# Interface mutations in a minibinder designed against a Bacteroidota nucleotidyltransferase

The target was a nucleotidyltransferase from Bacteroidota. Its site comprised a largely hydrophobic helical face, bordered by charged residues, and an adjoining loop and strand.

Target sequence: MDKETVFSIAEKYLYFLVKEKKYDIKKAYLFGSYAKGTAHKDSDIDLAFVVPNDIDTFDMQIQFMFLSRNFSVDIEPHPIKEEDFNISNHLASEIMNTGCEIKLSK

Starting minibinder, 94 residues: QELDLGGFDDKTLSRMIAGFRLPRGAKTKKEVIKILEPIIEPIEEVGDDDNEDVRLLVKLFKFIIRYLEKQPDDADTKDVRSILRRVLEFLIDA

Folding the sequences together gives this model.
Amino acid sequence: MDKETVFSIAEKYLYFLVKEKKYDIKKAYLFGSYAKGTAHKDSDIDLAFVVPNDIDTFDMQIQFMFLSRNFSVDIEPHPIKEEDFNISNHLASEIMNTGCEIKLSK
Amino acid sequence: QELDLGGFDDKTLSRMIAGFRLPRGAKTKKEVIKILEPIIEPIEEVGDDDNEDVRLLVKLFKFIIRYLEKQPDDADTKDVRSILRRVLEFLIDA
Repeated sequence: MDKETVFSIAEKYLYFLVKEKKYDIKKAYLFGSYAKGTAHKDSDIDLAFVVPNDIDTFDMQIQFMFLSRNFSVDIEPHPIKEEDFNISNHLASEIMNTGCEIKLSK
Repeated sequence: QELDLGGFDDKTLSRMIAGFRLPRGAKTKKEVIKILEPIIEPIEEVGDDDNEDVRLLVKLFKFIIRYLEKQPDDADTKDVRSILRRVLEFLIDA
């Protein structure tokens, strides 16, 4: 898949999580190989979700993986607490530097 | 929607069902990992792309194993066992 198609899938998935499932997601990003332009046909679709600090991110990641079933099996969801979404966190730094924010139309 | 598990042989499916009928007693992280590992190895040998539901299950189980490996030996496995029970109920009802 190309990056444009992947981004469209990510938008539909985010819409589902926010509007239908009512998850409290502050920001979402496409990151990893698709965001950096190094993806190949079998690359994962790495999506980050910035969430409130009181969320159990292990449980949420499991729920999000199961919910990704109807969108793409290649989706790898990564919930990140707001308090961890800062430059001193290695993953958050990568997302801030090379990620593409996914915004819902309003 | 039903999971399509046609990529698993009967022995693997029986092991999954038996392992996922988790007893109500507490399970240690090592016991939970022992249930999950035999499920993953045959799937990785068969291949990667013929069954998307199987691929999802493998990703879920690998994520859970990696999480448990990082936990202390005395960590509470209640949440992990609850998630596995929900997956089992889905597979049984499919």

All structures and effects on binding described here were computed, and none was measured.

In the starting model, binder helices 3 and 4 covered target F58, I62, M65 and F66. Around this patch, binder D53, R55, K59 and R86 formed salt bridges with target R69, D74, E76 and D59, respectively. Each variant was made from, and compared with, the best design so far, termed the incumbent.

## Variant 1: E2→P + L60→M + A94→I

E2→P + L60→M + A94→I ranked better than the starting design and became the incumbent. In helix 3, M60 kept the leucine's contacts with target I62 and M65 and also reached target F66, which binder V87 now touched too. Loop position 2 lost its backbone hydrogen bond to target R69, and position 94 had no steady contact before or after. The longer, flexible methionine plausibly fitted the hydrophobic patch better, although its contribution was not isolated.

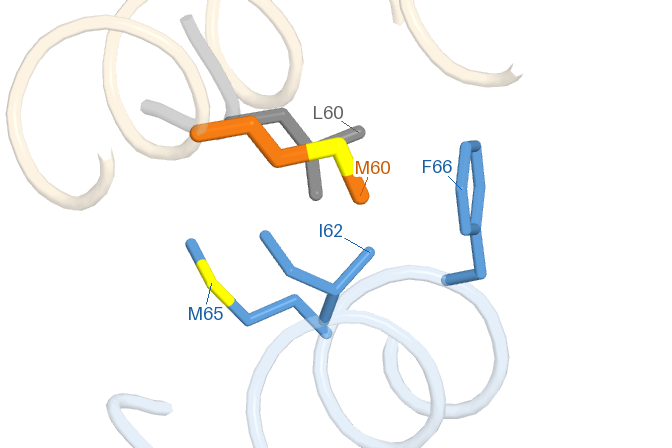
L60→M beside target I62, M65 and F66, with the old side chain gray, the new one orange and target residues blue. Dashes in these pictures mark polar contacts in a single prediction; some don't hold up in repeat predictions, and the text doesn't count them.

## Variant 2: R86→K

R86→K left predicted binding essentially unchanged and was not retained. The helix 4 arginine had formed a salt bridge with target D59, whereas lysine found no lasting partner. That bridge apparently contributed little.

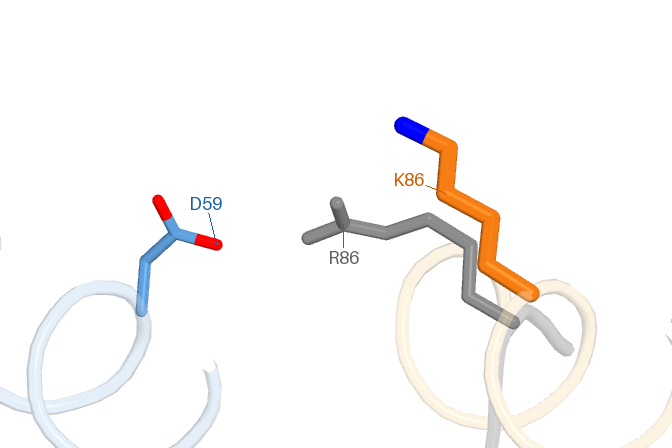
R86→K with target D59.

## Variant 3: E52→N + D53→A + Y67→H

With E52→N + D53→A + Y67→H, all in helix 3, the modelled interaction became weaker. Binder N52 still lay against target V73, and binder H67 against target F58, but alanine could not sustain the salt bridge to target R69. The bridge from binder K59 to target D44 also disappeared. Lost charge pairing was a likely cause, though the mutations were not separated.

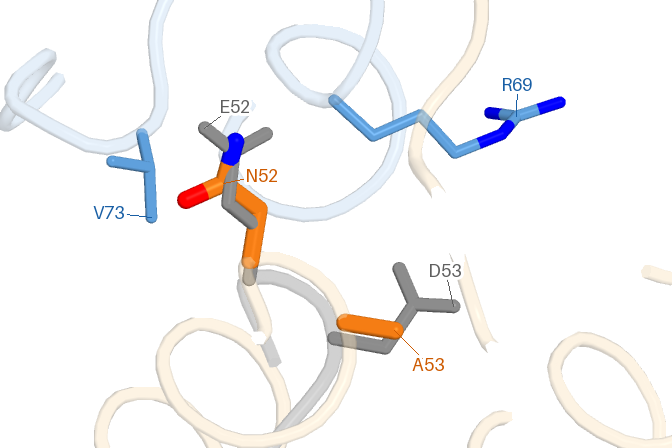
E52→N and D53→A with target R69 and V73.

## Variant 4: K59→R + R86→I + F90→N

Predicted affinity fell sharply with K59→R + R86→I + F90→N. In the incumbent, K59 engaged target D44, E76 and the V73 backbone, while binder R86 paired with target D59 and binder F90 rested on target F66. The variant could not be placed reliably, so its contacts were unknown. Exchanging an aromatic ring for a small polar amide beside a hydrophobic surface was one possible cost.

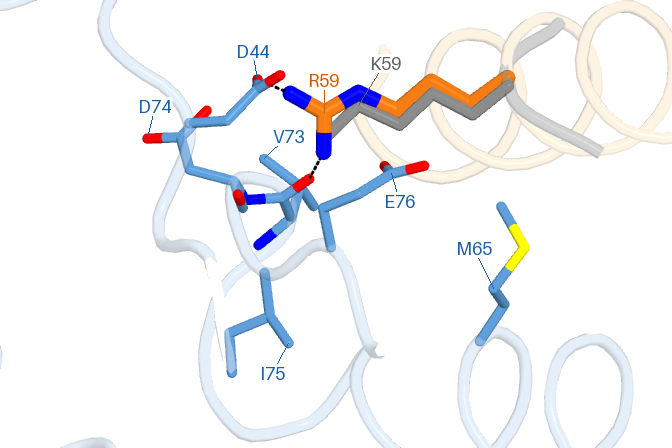
K59→R near target D44, V73 and E76.

## Variant 5: D53→Q

D53→Q was computed to be unfavorable. Glutamine lost the salt bridge to target R69 and formed nothing steady in its place, while binder V87 parted from target F66. This single change suggested that a neutral polar group could not replace the carboxylate.

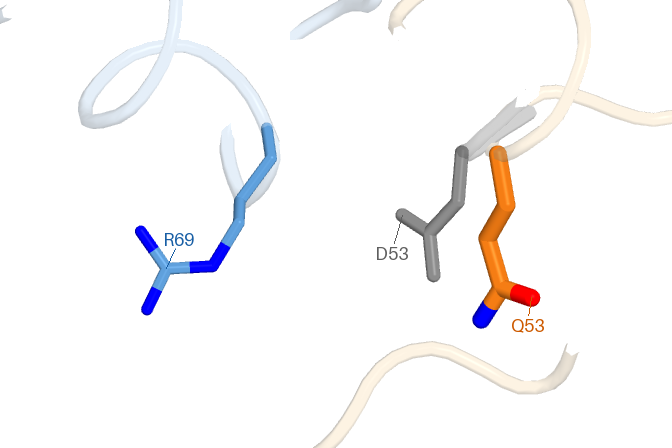
D53→Q with target R69.

## Variant 6: F63→L + I64→L + V80→T

F63→L + I64→L + V80→T ranked far worse. All three original residues had touched target F58, and the two in helix 3 also met target I62. No dependable model of the new complex emerged. Reshaping this cluster while adding a hydroxyl at binder position 80 may have disturbed its packing.

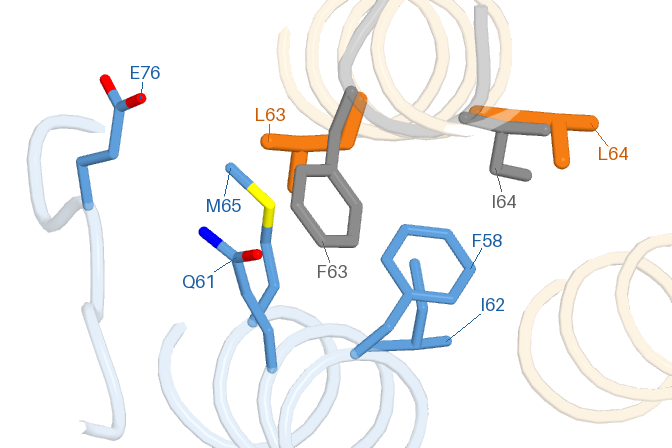
F63→L and I64→L with target F58, Q61, I62 and M65.

## Variant 7: D53→K + L56→I + I83→L

Predicted binding was greatly reduced by D53→K + L56→I + I83→L. Previously, D53 had paired with target R69, L56 had lain against target M65 and R69, and I83 had met target F58, D59 and I62. The variant's placement was uncertain. Charge reversal beside an arginine and altered branching at two packing positions could each have contributed.

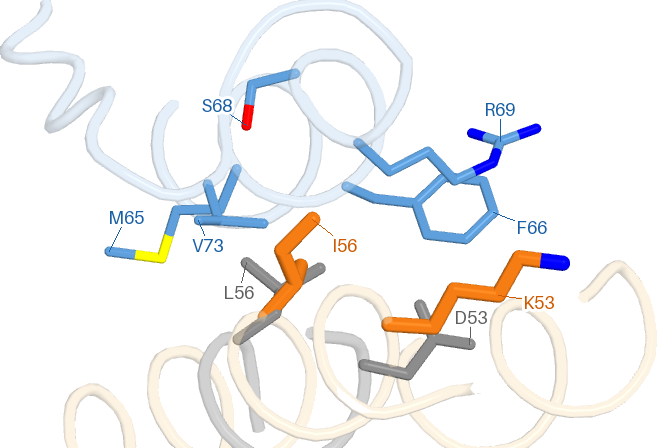
L56→I and D53→K with target M65, F66 and R69.

## Variant 8: D53→Y

D53→Y made the modelled interaction much weaker. Tyrosine leaned against target R69, where aspartate had formed a salt bridge. Contact with a bulky neutral ring appeared to be a poor substitute for charge pairing, although the contacts did not explain why the loss was so large.

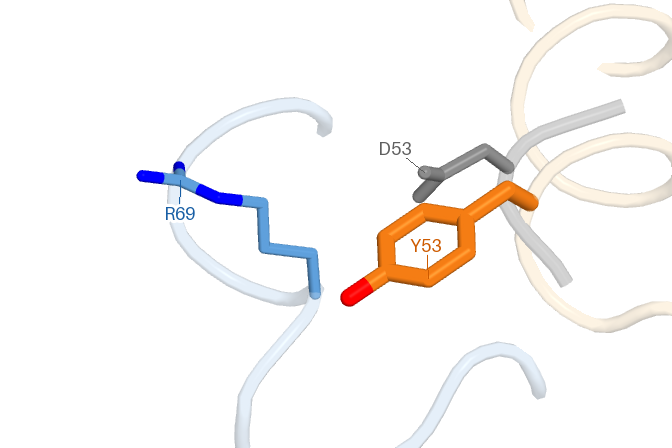
D53→Y with target R69.

## Variant 9: D53→K

On its own, D53→K ranked worse. Lysine made no persistent target contact, as might be expected of a positive side chain near target R69. Binder I83 and V87 also lost touch with target D59 and F66, respectively. The penalty was smaller than in variant 7, implying that the accompanying mutations had added to the damage there.

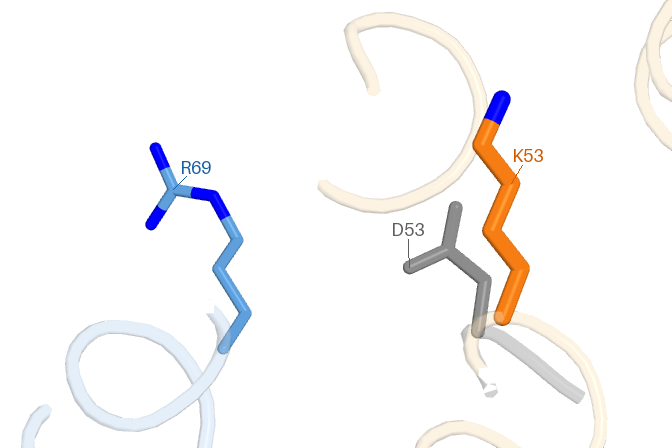
D53→K with target R69.

## Variant 10: D53→N + K59→P + V80→D

D53→N + K59→P + V80→D was computed to be strongly unfavorable. It removed the charges that had paired with target R69, D44 and E76, and gave no trustworthy binding geometry. Proline could also have distorted helix 3, and aspartate was a poor chemical match for the ring of target F58, which valine had contacted.

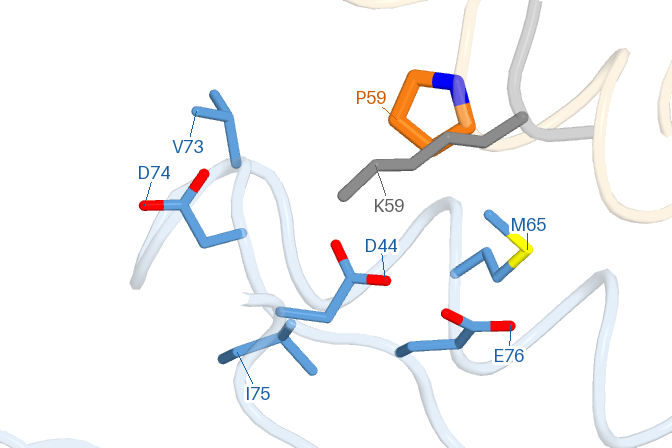
K59→P near target D44, V73 and E76.

## Variant 11: K59→P + F63→M + I64→K

For K59→P + F63→M + I64→K, predicted affinity dropped steeply. The complex was too uncertain for contacts to be assigned. Proline again removed the lysine that had bound the target's acidic edge, and binder K64 put a charge where isoleucine had met target F58 and I62. The effect of methionine could not be judged in this company.

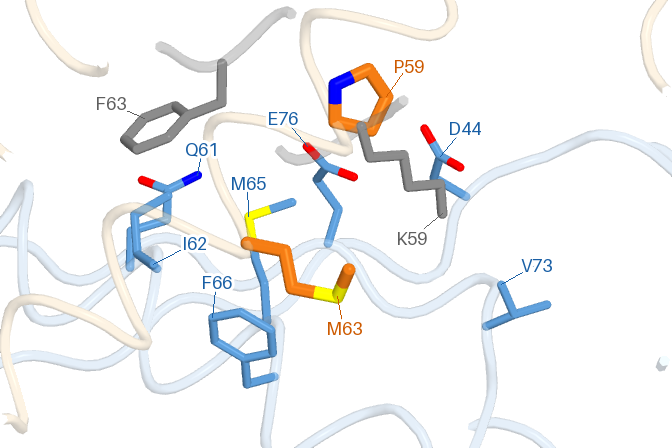
F63→M and K59→P, with the variant overlaid on the earlier design's pose, near target Q61, I62, M65 and E76.

## Variant 12: P42→K + F63→A + I83→A

P42→K + F63→A + I83→A improved predicted binding and replaced variant 1 as the incumbent. Binder A63 touched target M65 instead of F58, Q61 and I62, while binder A83 kept contact with target F58 and I62. Binder R86 gained packing against target I62 and Q63, although binder I64 lost target I62 and binder V87 lost target F66.

Smaller side chains may have let helices 3 and 4 settle more comfortably against the target. Position 42 made no steady target contact, but removing a proline from helix 2 could have helped the binder's fold, so no single mutation could be credited.

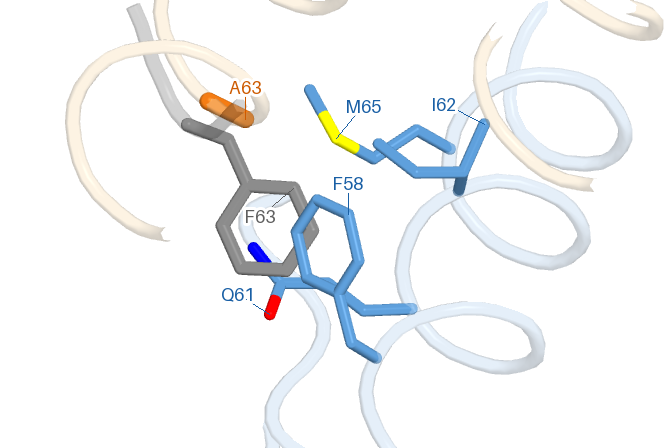
F63→A with target F58, Q61, I62 and M65.

## Variant 13: L84→V

Predicted affinity rose with L84→V, and this variant became the incumbent. Neither leucine nor valine at this helix 4 position contacted the target consistently, so the contacts did not explain the gain. An adjustment of packing within the binder was possible.

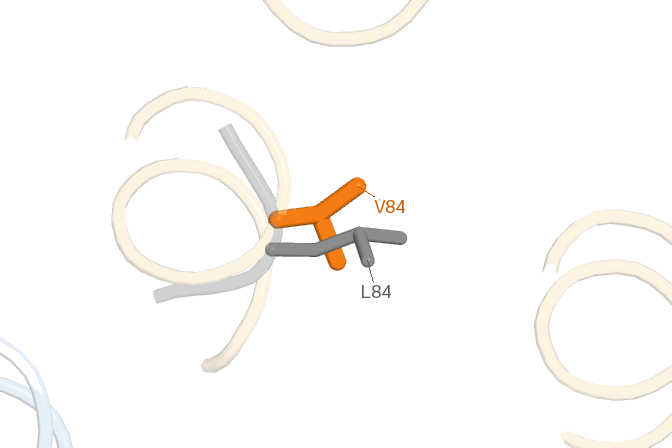
L84→V, with no target residue near enough to be drawn.

## Variant 14: Q1→P + E44→K + F90→H

Q1→P + E44→K + F90→H ranked worse. In this incumbent, F90 spanned target F66 and R69, whereas histidine reached only the former. Binder A83 and R86 both lost contact with target I62. New backbone hydrogen bonds from binder P1 and P2 to target R69 evidently did not compensate, and position 44 in helix 2 remained without a steady partner.

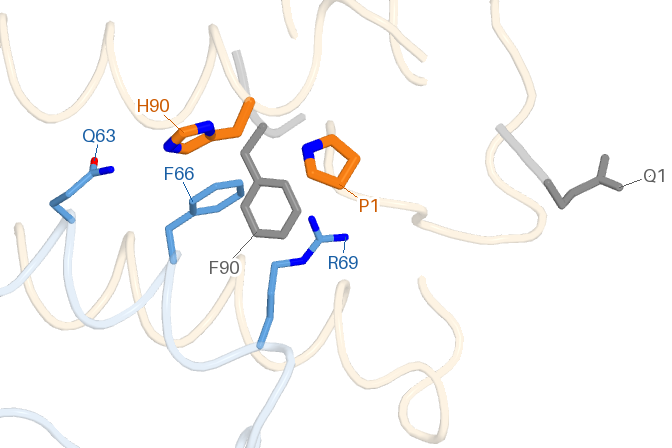
F90→H and Q1→P with target Q63, F66 and R69.

## Variant 15: F90→L

The modelled interaction weakened with F90→L. Like histidine, leucine kept target F66 but lost target R69. The binder's N-terminus again gained contacts there, and binder A83 and R86 again lost target I62. Because neither an aliphatic side chain nor a smaller polar ring reproduced its packing, phenylalanine's broad nonpolar ring probably mattered.

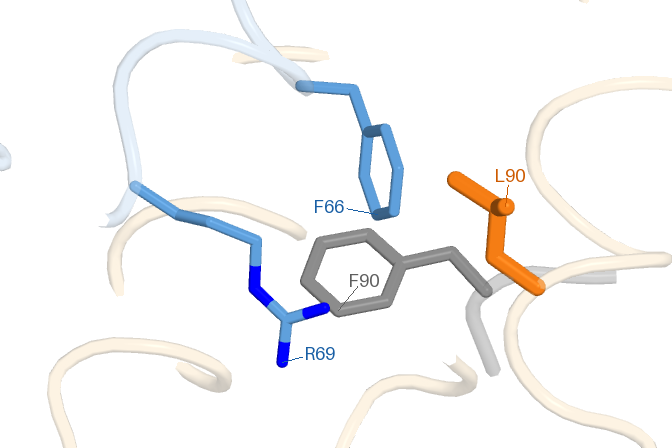
F90→L with target F66 and R69.

## Variant 16: K59→R + R86→I + I92→L

K59→R + R86→I + I92→L ranked about level with the incumbent, which was kept. Binder R59 preserved the links to target E76 and the V73 backbone, adding contacts with target M65 and the I75 backbone. Binder I86 touched target I62 but gave up target D59 and Q63, and position 92 had no steady contact in either form.

The bridge from binder D53 to target R69 also lapsed, so gains and losses may have cancelled. Tolerance of the first two mutations pointed to F90→N as the liability in variant 4, although the backgrounds differed.

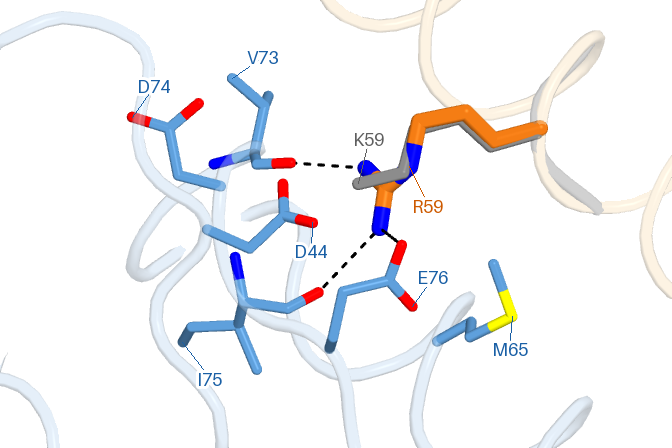
K59→R with target M65, V73, I75 and E76.

## Variant 17: K59→W + Y67→W + F90→A

Predicted binding was severely reduced with K59→W + Y67→W + F90→A. No reliable arrangement of the two proteins was found. Tryptophan at binder position 59 could not replace the salt bridge to target E76, and alanine removed the ring that had covered target F66 and R69. Extra bulk at binder position 67, beside target F58, may have compounded these losses.

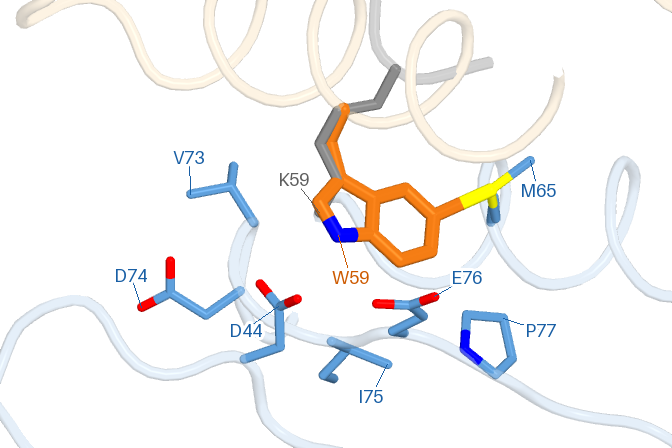
K59→W near target D44, V73 and E76.

## Variant 18: I64→L

I64→L was computed to be roughly neutral and was not carried forward. Leucine, like isoleucine, contacted target F58. Other contacts shifted in both directions: binder M60 gained target I62, for example, while binder V80 lost target F58 and binder F90 lost target R69. Either aliphatic shape seemed acceptable in this background.

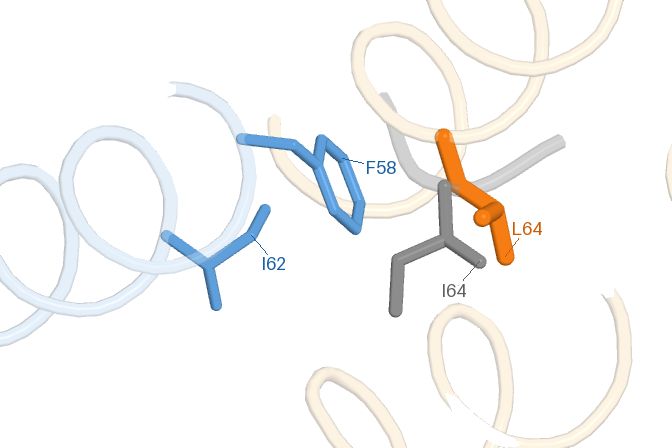
I64→L with target F58 and I62.

## The final design

Variant 13 was the best design overall, ranking far better than the start and with a confidently predicted interface. It carried E2→P + P42→K + L60→M + F63→A + I83→A + L84→V + A94→I.

Final sequence: QPLDLGGFDDKTLSRMIAGFRLPRGAKTKKEVIKILEPIIEKIEEVGDDDNEDVRLLVKMFKAIIRYLEKQPDDADTKDVRSAVRRVLEFLIDI

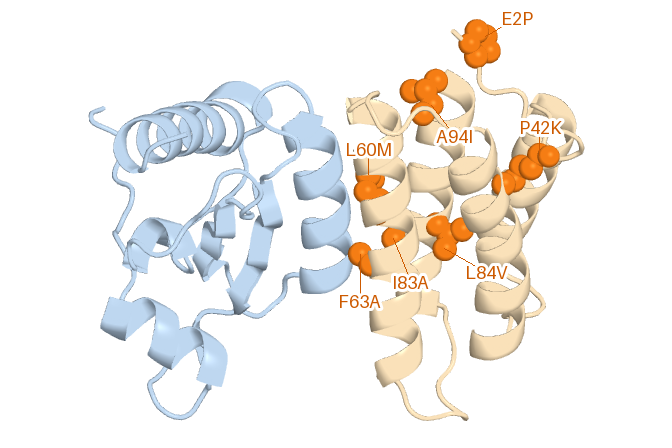
The final complex, with the target pale blue, the binder pale orange and side chains that differ from the start as orange spheres.

## What the predictions favored at this site

The predictions favored a nonpolar binder surface fitted to the target's helix. Binder I64, Y67, V80 and A83 surrounded target F58, binder L56, M60 and A63 covered target M65, and binder M60 and F90 met target F66. More bulk was not always useful: the best design had alanines at positions 63 and 83, introduced together with P42→K, and benefited from a smaller valine at position 84, outside the interface. Position 90, however, did best with phenylalanine.

At the rim, the models favored complementary charge. Binder D53, opposite target R69, was the best-supported case, since glutamine, tyrosine and lysine each lowered predicted affinity on their own. Binder position 59 appeared to suit lysine or arginine, both able to reach target E76 and the neighboring backbone, whereas the salt bridge from binder R86 seemed dispensable.

The predictions argued most directly against replacing binder D53 or F90. Proline or tryptophan at binder position 59, and polar or charged side chains at binder positions 64 and 80, also looked best avoided, although these were seen only in combination with other mutations.